Engineer: The surface this nanobody covers is a stretch rich in lysine and arginine, next to some hydrophobic strand residues, on the RQC P-site tRNA stabilizing factor from Oscillospiraceae.

The target sequence, possibly one domain of the protein, is: MRLDKYLKVSRIIKRRTVANEVCDAGKAVVNGKVARASYDVKVGDVVELNFESRSVKFRVDKVVETIRKEDVSSMYTPL

The starting nanobody is: QVQLVESGGGMVQPGGSLRLSCAASGFTFSDYDMSWVRRAPGKGPEWVSDIEPDGSTTYYADSVKGRFTISRDNAKNTLYLQMNSLKPEDTALYYCVKNPMVSLLKLYSWGQGTQVTVSS

How do they meet?

Analyst: Every structure and binding outcome here comes from prediction, not measurement. Numbering is sequential along each chain, with no antibody scheme. The binder's Asp31, Asp33 and Asp50 form salt bridges with the target's Arg15, Lys14 and Lys69, respectively. In CDR3, Met101 and Ser103 hydrogen-bond to the backbone of a target loop, while Val102, Leu104 and Leu105 rest on mostly hydrophobic side chains. Each trial is compared with the baseline, the best design so far.

Engineer: The first trial is M101F+L104S, both in CDR3. What happens?

Analyst: It is predicted to weaken binding greatly. In the baseline, Met101 lies against the target's Lys14, Arg15 and Val18, and Leu104 against its Ile12, Val56, Phe58 and Tyr76. The variant has no reliable pose. A small polar serine probably covers that hydrophobic patch poorly, though the rigid ring at 101 could also be responsible.

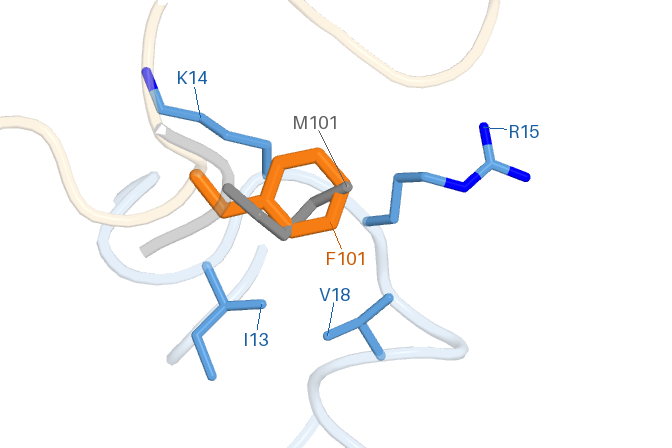
M101F laid onto the earlier pose, with the old side chain gray, the new one orange, and target Ile13, Lys14, Arg15 and Val18 blue. The close-ups each come from a single predicted structure, whose polar contacts are dashed; the text counts only contacts that most of the models share.

Engineer: What about D33E+Y59F, in CDR1 and CDR2?

Analyst: Predicted binding is about the same, so the baseline stays. Glu33 keeps the salt bridge to target Lys14, and Phe59 still meets target Lys69 while also reaching Arg11. Both swaps conserve the side chain's character, which may explain the even result.

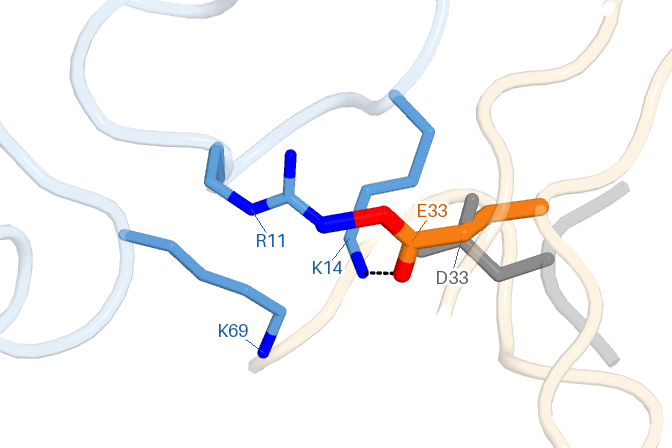
D33E beside target Arg11, Lys14 and Lys69.

Engineer: And D33W alone?

Analyst: That is computed to be strongly unfavorable. A bulky neutral ring replaces the acid that pairs with target Lys14, and no dependable placement emerges. This baseline may need the salt bridge, or may not accommodate the ring.

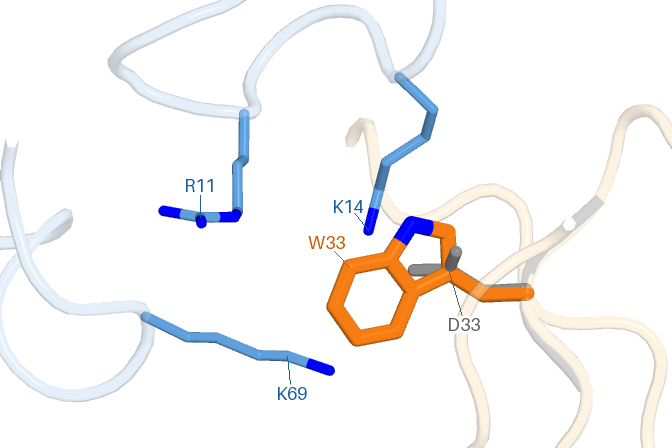
D33W laid onto the earlier pose, near target Arg11, Lys14 and Lys69.

Engineer: How does Y59F+S103K fare?

Analyst: It underperforms in silico. The binder's Ser103 normally hydrogen-bonds to the backbone of target Arg11 and Ile12, and the variant's pose is uncertain. Since Y59F is tolerated alongside D33E, suspicion falls on the lysine, a long positive side chain beside an already positive loop.

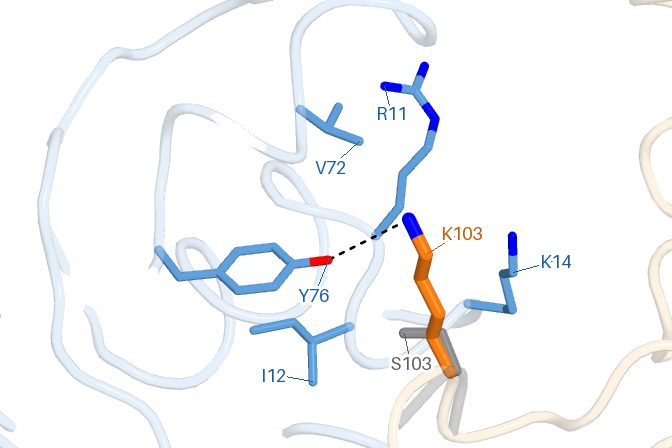
S103K with target Arg11, Ile12, Lys14, Val72 and Tyr76.

Engineer: What does V102H+L107P do to CDR3?

Analyst: It is expected to reduce affinity sharply. Val102 sits against the target's Ile13 and Phe51, whereas Leu107 only grazes its Arg54. Polar histidine may suit that greasy site badly, but with two swaps and no trustworthy pose, the cause stays open.

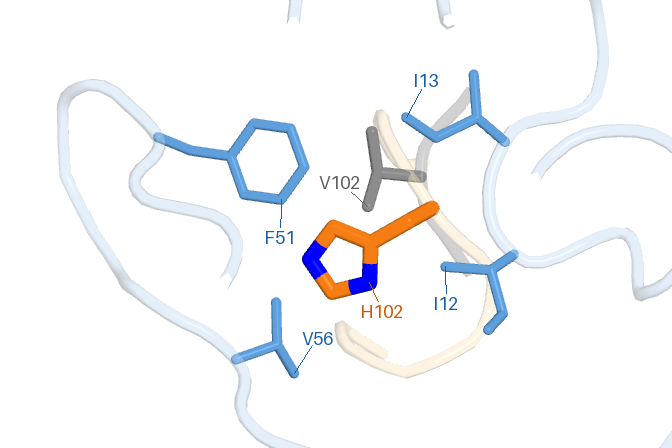
V102H among target Ile12, Ile13, Phe51 and Val56.

Engineer: And V102F by itself?

Analyst: It underperforms badly in silico. The variant cannot be placed with confidence, so nothing shows whether the ring keeps valine's contacts with target Ile13 and Phe51. Both side chains are hydrophobic, which suggests a problem of size or shape in this baseline.

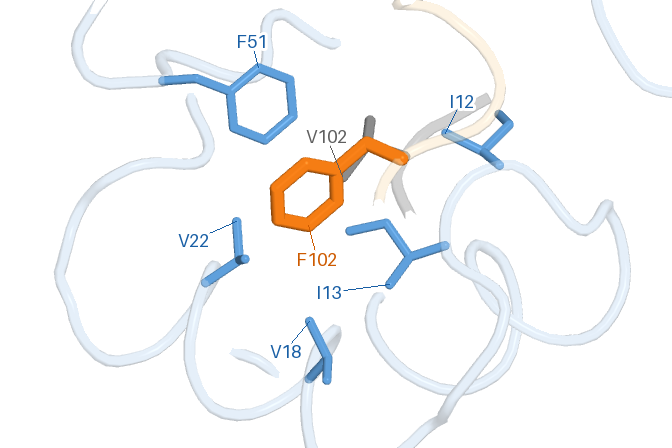
V102F among target Ile12, Ile13, Val18, Val22 and Phe51.

Engineer: What about P100Y, also in CDR3?

Analyst: It is predicted to weaken binding severely. Pro100 hardly reaches target Lys14, and the variant has no settled pose, so contacts don't explain this. Proline may help shape the loop for the residues that follow it.

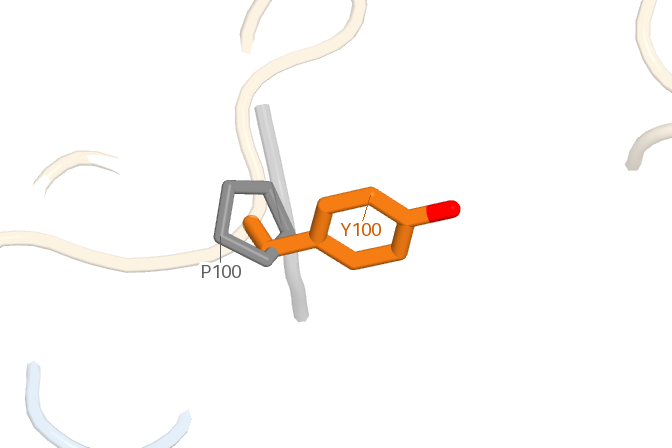
P100Y laid onto the earlier pose, with no target residue close enough to draw.

Engineer: In CDR2, how does D50Y+Y59Q come out?

Analyst: It is computed to be unfavorable. Both new side chains touch target Lys69, but the salt bridge from binder Asp50 is gone. Neutral contact seems a poor substitute for charge pairing, although losing the ring at 59 may contribute.

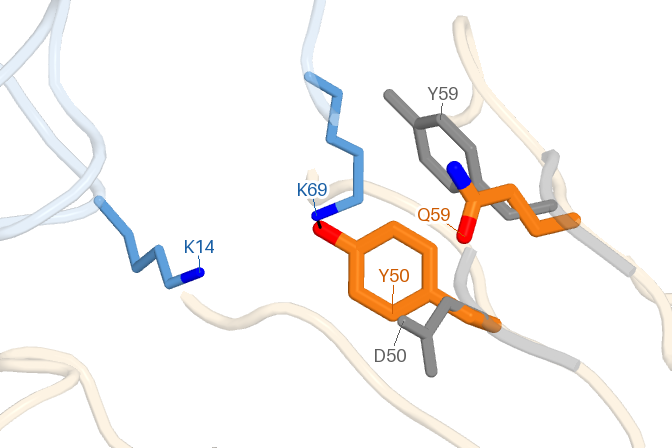
D50Y+Y59Q beside target Lys14 and Lys69.

Engineer: And D31T+Y59F?

Analyst: Expected affinity is essentially unchanged, and the starting design remains the baseline. Thr31 touches target Arg15 without the former salt bridge, and Phe59 meets target Lys69 as tyrosine does. Neither that bridge nor the tyrosine hydroxyl looks essential here.

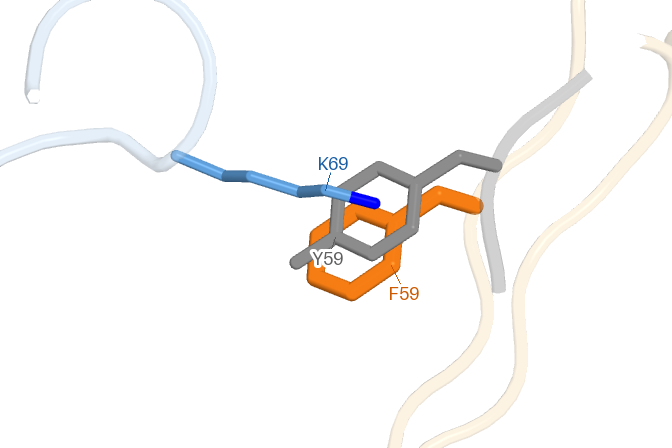
Y59F beside target Lys69.

Engineer: What comes of P53E+M101E?

Analyst: The pair is predicted to strengthen binding and becomes the baseline. Pro53 in CDR2 has no steady contact, whereas Glu53 forms a salt bridge with target Lys14, as the binder's Glu52 now does too. Glu101 keeps the backbone bond to target Lys14 and the contact with Val18, and adds a salt bridge to Arg15 and hydrogen bonds to the backbone of Lys14 and Arg15. A carboxylate can both pair with a positive charge and accept bonds from backbone amides, which plausibly suits this loop. Neither swap can be credited alone.

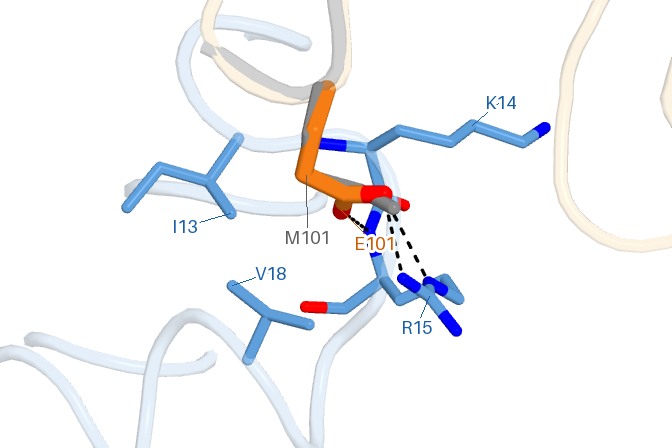
M101E with target Ile13, Lys14, Arg15 and Val18.

Engineer: On that baseline, what about V102H+S103V?

Analyst: It is computed to be highly unfavorable. No credible pose results. Histidine brings polarity to the site by target Ile13 and Phe51, and valine lacks the hydroxyl that Ser103 offers the backbone of target Arg11. Either could account for it.

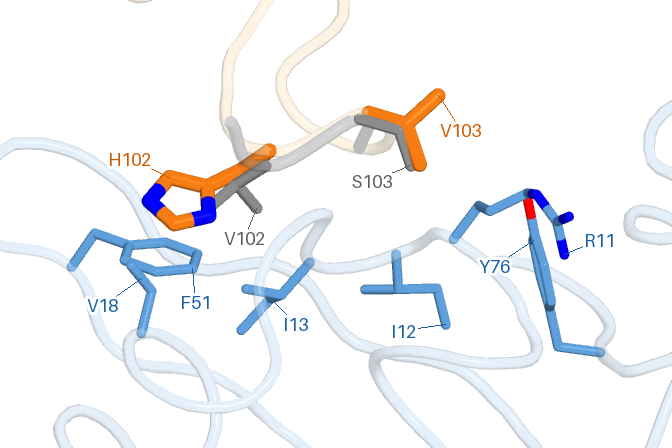
V102H+S103V with target Arg11, Ile12, Ile13, Val18, Phe51 and Tyr76.

Engineer: And V102I+L104V?

Analyst: That is expected to reduce affinity. Ile102 touches the same target residues as valine. The shorter Val104 keeps target Ile12 and Val56 but loses Phe58, and binder Leu105 comes away from target Val56. Leucine's reach at 104 probably matters for covering the strands.

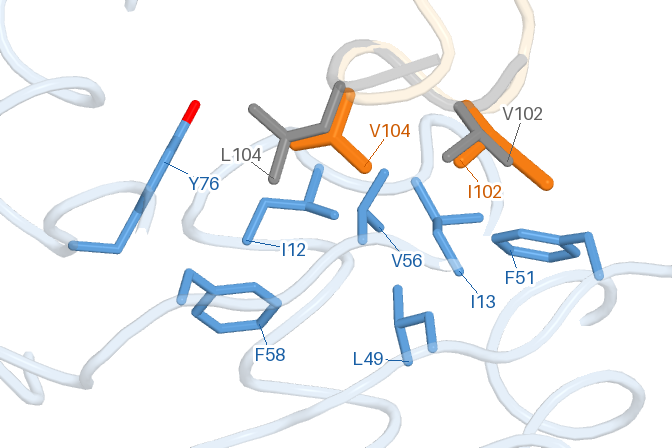
V102I+L104V with target Ile12, Ile13, Phe51, Val56 and Phe58.

Engineer: What does D33W do on the present baseline?

Analyst: It outperforms in silico and is carried forward. Trp33 gives up the salt bridge to target Lys14 and lies against both Arg11 and Lys14, whose long side chains can rest on an aromatic face. The binder's Glu52 trades its bridges to those two for one to target Lys8, Glu53 shifts from target Lys14 to Arg15, and framework Trp47 reaches target Lys69. The only difference from the earlier D33W trial is P53E+M101E, so those acids may anchor the loop well enough to free position 33 for packing.

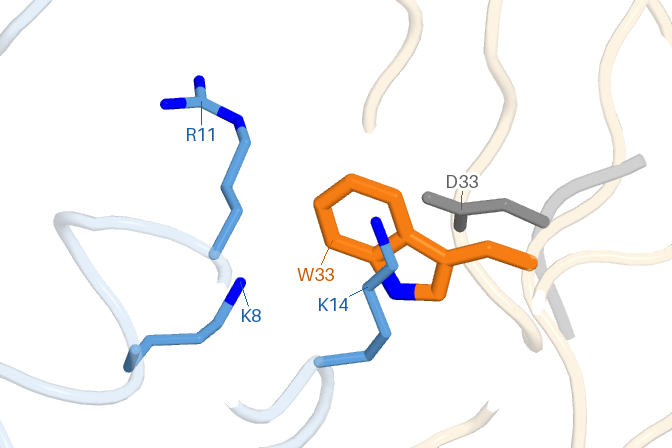
D33W beside target Lys8, Arg11 and Lys14.

Engineer: How about D50E+S103G?

Analyst: It is predicted to weaken binding. Glu50 retains the salt bridge with target Lys69. Gly103 keeps the backbone bond to target Ile12 but loses the bond to Arg11. The missing hydroxyl, or glycine's flexibility, is the likelier cause, though the swaps aren't separated.

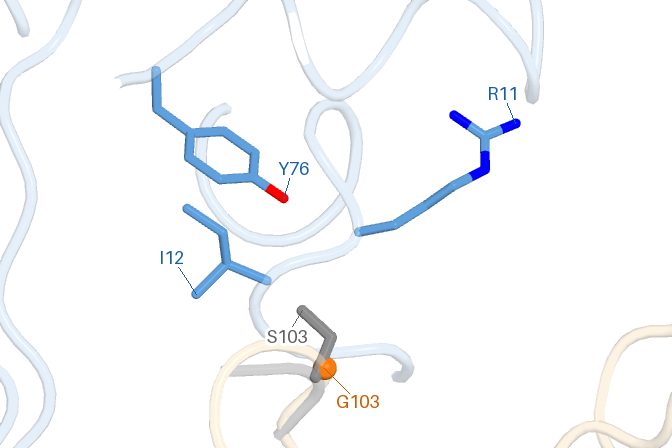
S103G with target Arg11, Ile12 and Tyr76.

Engineer: And E53W?

Analyst: It underperforms by a wide margin in silico. Trp53 keeps the contact with target Arg15 and adds Lys14, and more packing appears elsewhere, but binder Glu52 loses its salt bridge to target Lys8. Extra contact apparently cannot make up for removing an acid next to so positive a surface.

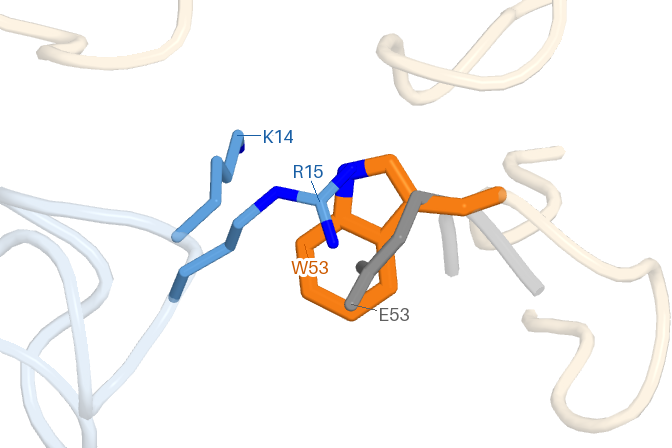
E53W beside target Lys14 and Arg15.

Engineer: What does V102F do on this baseline?

Analyst: It is computed to be roughly neutral, so valine stays. Here Val102 touches only target Phe51, while Phe102 also reaches Ile13, Val18 and Val22, without a clear gain. The swaps adopted since its earlier trial seem to make the ring tolerable.

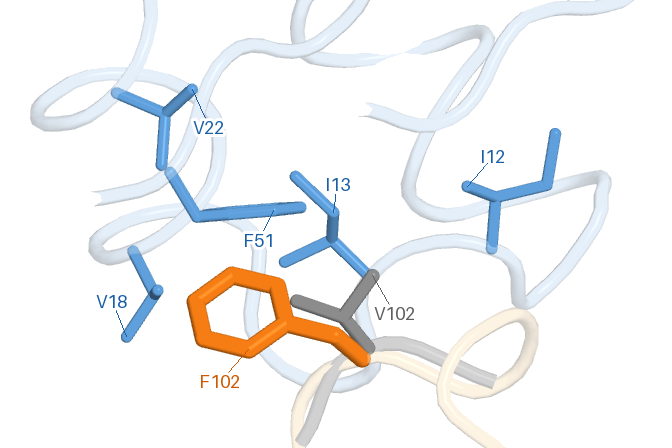
V102F among target Ile12, Ile13, Val18, Val22 and Phe51.

Engineer: What about E53P+S103P?

Analyst: It is expected to reduce affinity greatly. Pro53 still touches target Arg15 but carries no charge. Pro103 meets target Lys14 yet loses both hydrogen bonds to Arg11 and Ile12, and binder Leu104 slips off target Phe58. Proline has neither a hydroxyl nor a backbone NH to donate, which fits the lost bonds, though both swaps may contribute.

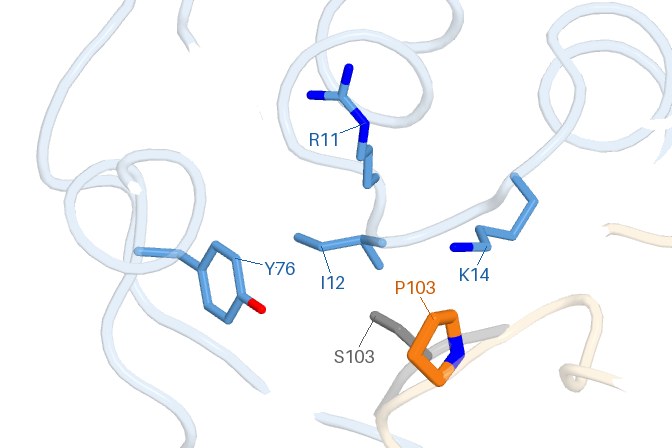
S103P with target Arg11, Ile12, Lys14 and Tyr76.

Engineer: And V102F+L107P?

Analyst: This is expected to enhance affinity, and it becomes the baseline. Phe102 again spans target Ile13, Val18, Val22 and Phe51. Pro107 gives up leucine's faint touch on target Arg54, while the binder's Pro100 backbone and Tyr108 gain hydrogen bonds to target Lys14. Because V102F alone is neutral, L107P appears to make the difference, at least with Phe102 present, perhaps by shaping CDR3 so that its neighbors reach the target.

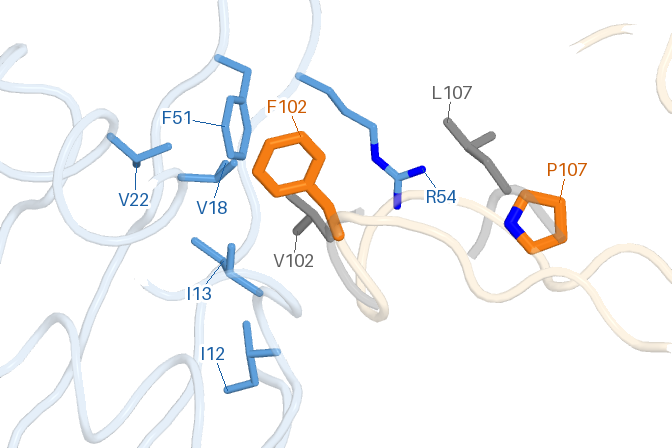
V102F+L107P with target Ile13, Val18, Val22, Phe51 and Arg54.

Engineer: How does F102T fare?

Analyst: It is computed to be very unfavorable. The ring that spans target Ile13, Val18, Val22 and Phe51 is gone, and no reliable pose remains. Threonine is probably too polar, and in this baseline perhaps too small, for that site.

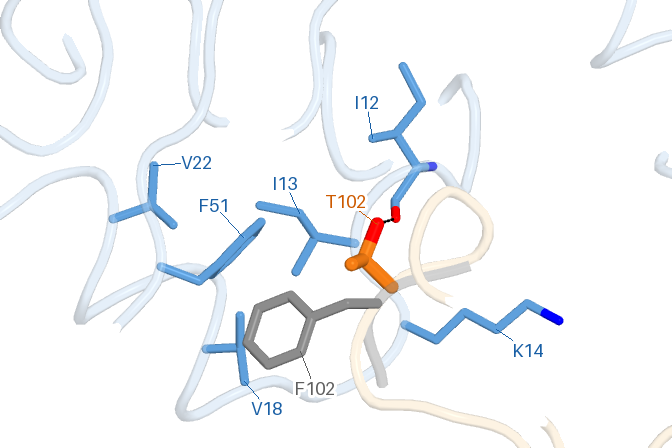
F102T among target Ile13, Val18, Val22 and Phe51.

Engineer: Which design is best overall?

Analyst: The one carrying D33W+P53E+M101E+V102F+L107P. It far outperforms the start in silico, and its interface is predicted with confidence.

Its sequence is: QVQLVESGGGMVQPGGSLRLSCAASGFTFSDYWMSWVRRAPGKGPEWVSDIEEDGSTTYYADSVKGRFTISRDNAKNTLYLQMNSLKPEDTALYYCVKNPEFSLLKPYSWGQGTQVTVSS

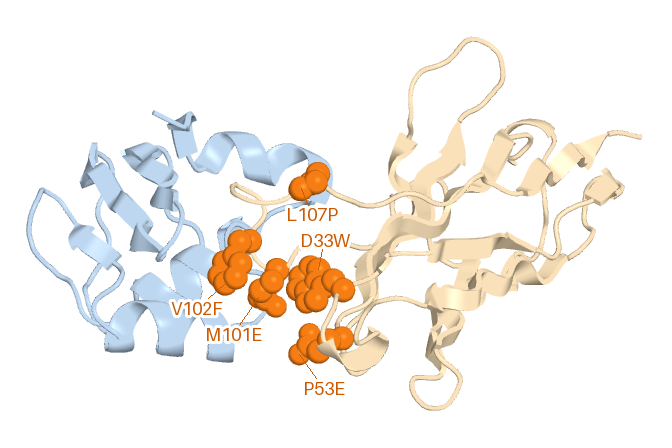
The whole final complex, with the target pale blue, the binder pale orange, and side chains that differ from the start as orange spheres.

Engineer: So what does this target want from a binder?

Analyst: The predictions favor a CDR3 that hydrogen-bonds along the target loop from Arg11 to Arg15, with glutamate at 101 and serine at 103. Beside those, they favor hydrophobic cover: leucines at 104 and 105 on the strands, and valine at 102, or phenylalanine once the surrounding swaps are present. Prolines at 100 and 107 seem to support that arrangement. Around it, they favor acids at 50, 52 and 53, facing target Lys69, Lys8 and Arg15, and tryptophan at 33 when Glu53 and Glu101 are in place.

They disfavor polar residues at 102, tyrosine at 100 and tryptophan at 53. Judging from paired swaps only, they also argue against replacing Ser103, shortening Leu104 or removing the charge at 50. Bulky rings at 33 and 102 depend on their neighbors, so a swap computed to be unfavorable on one baseline can deserve another trial on the next.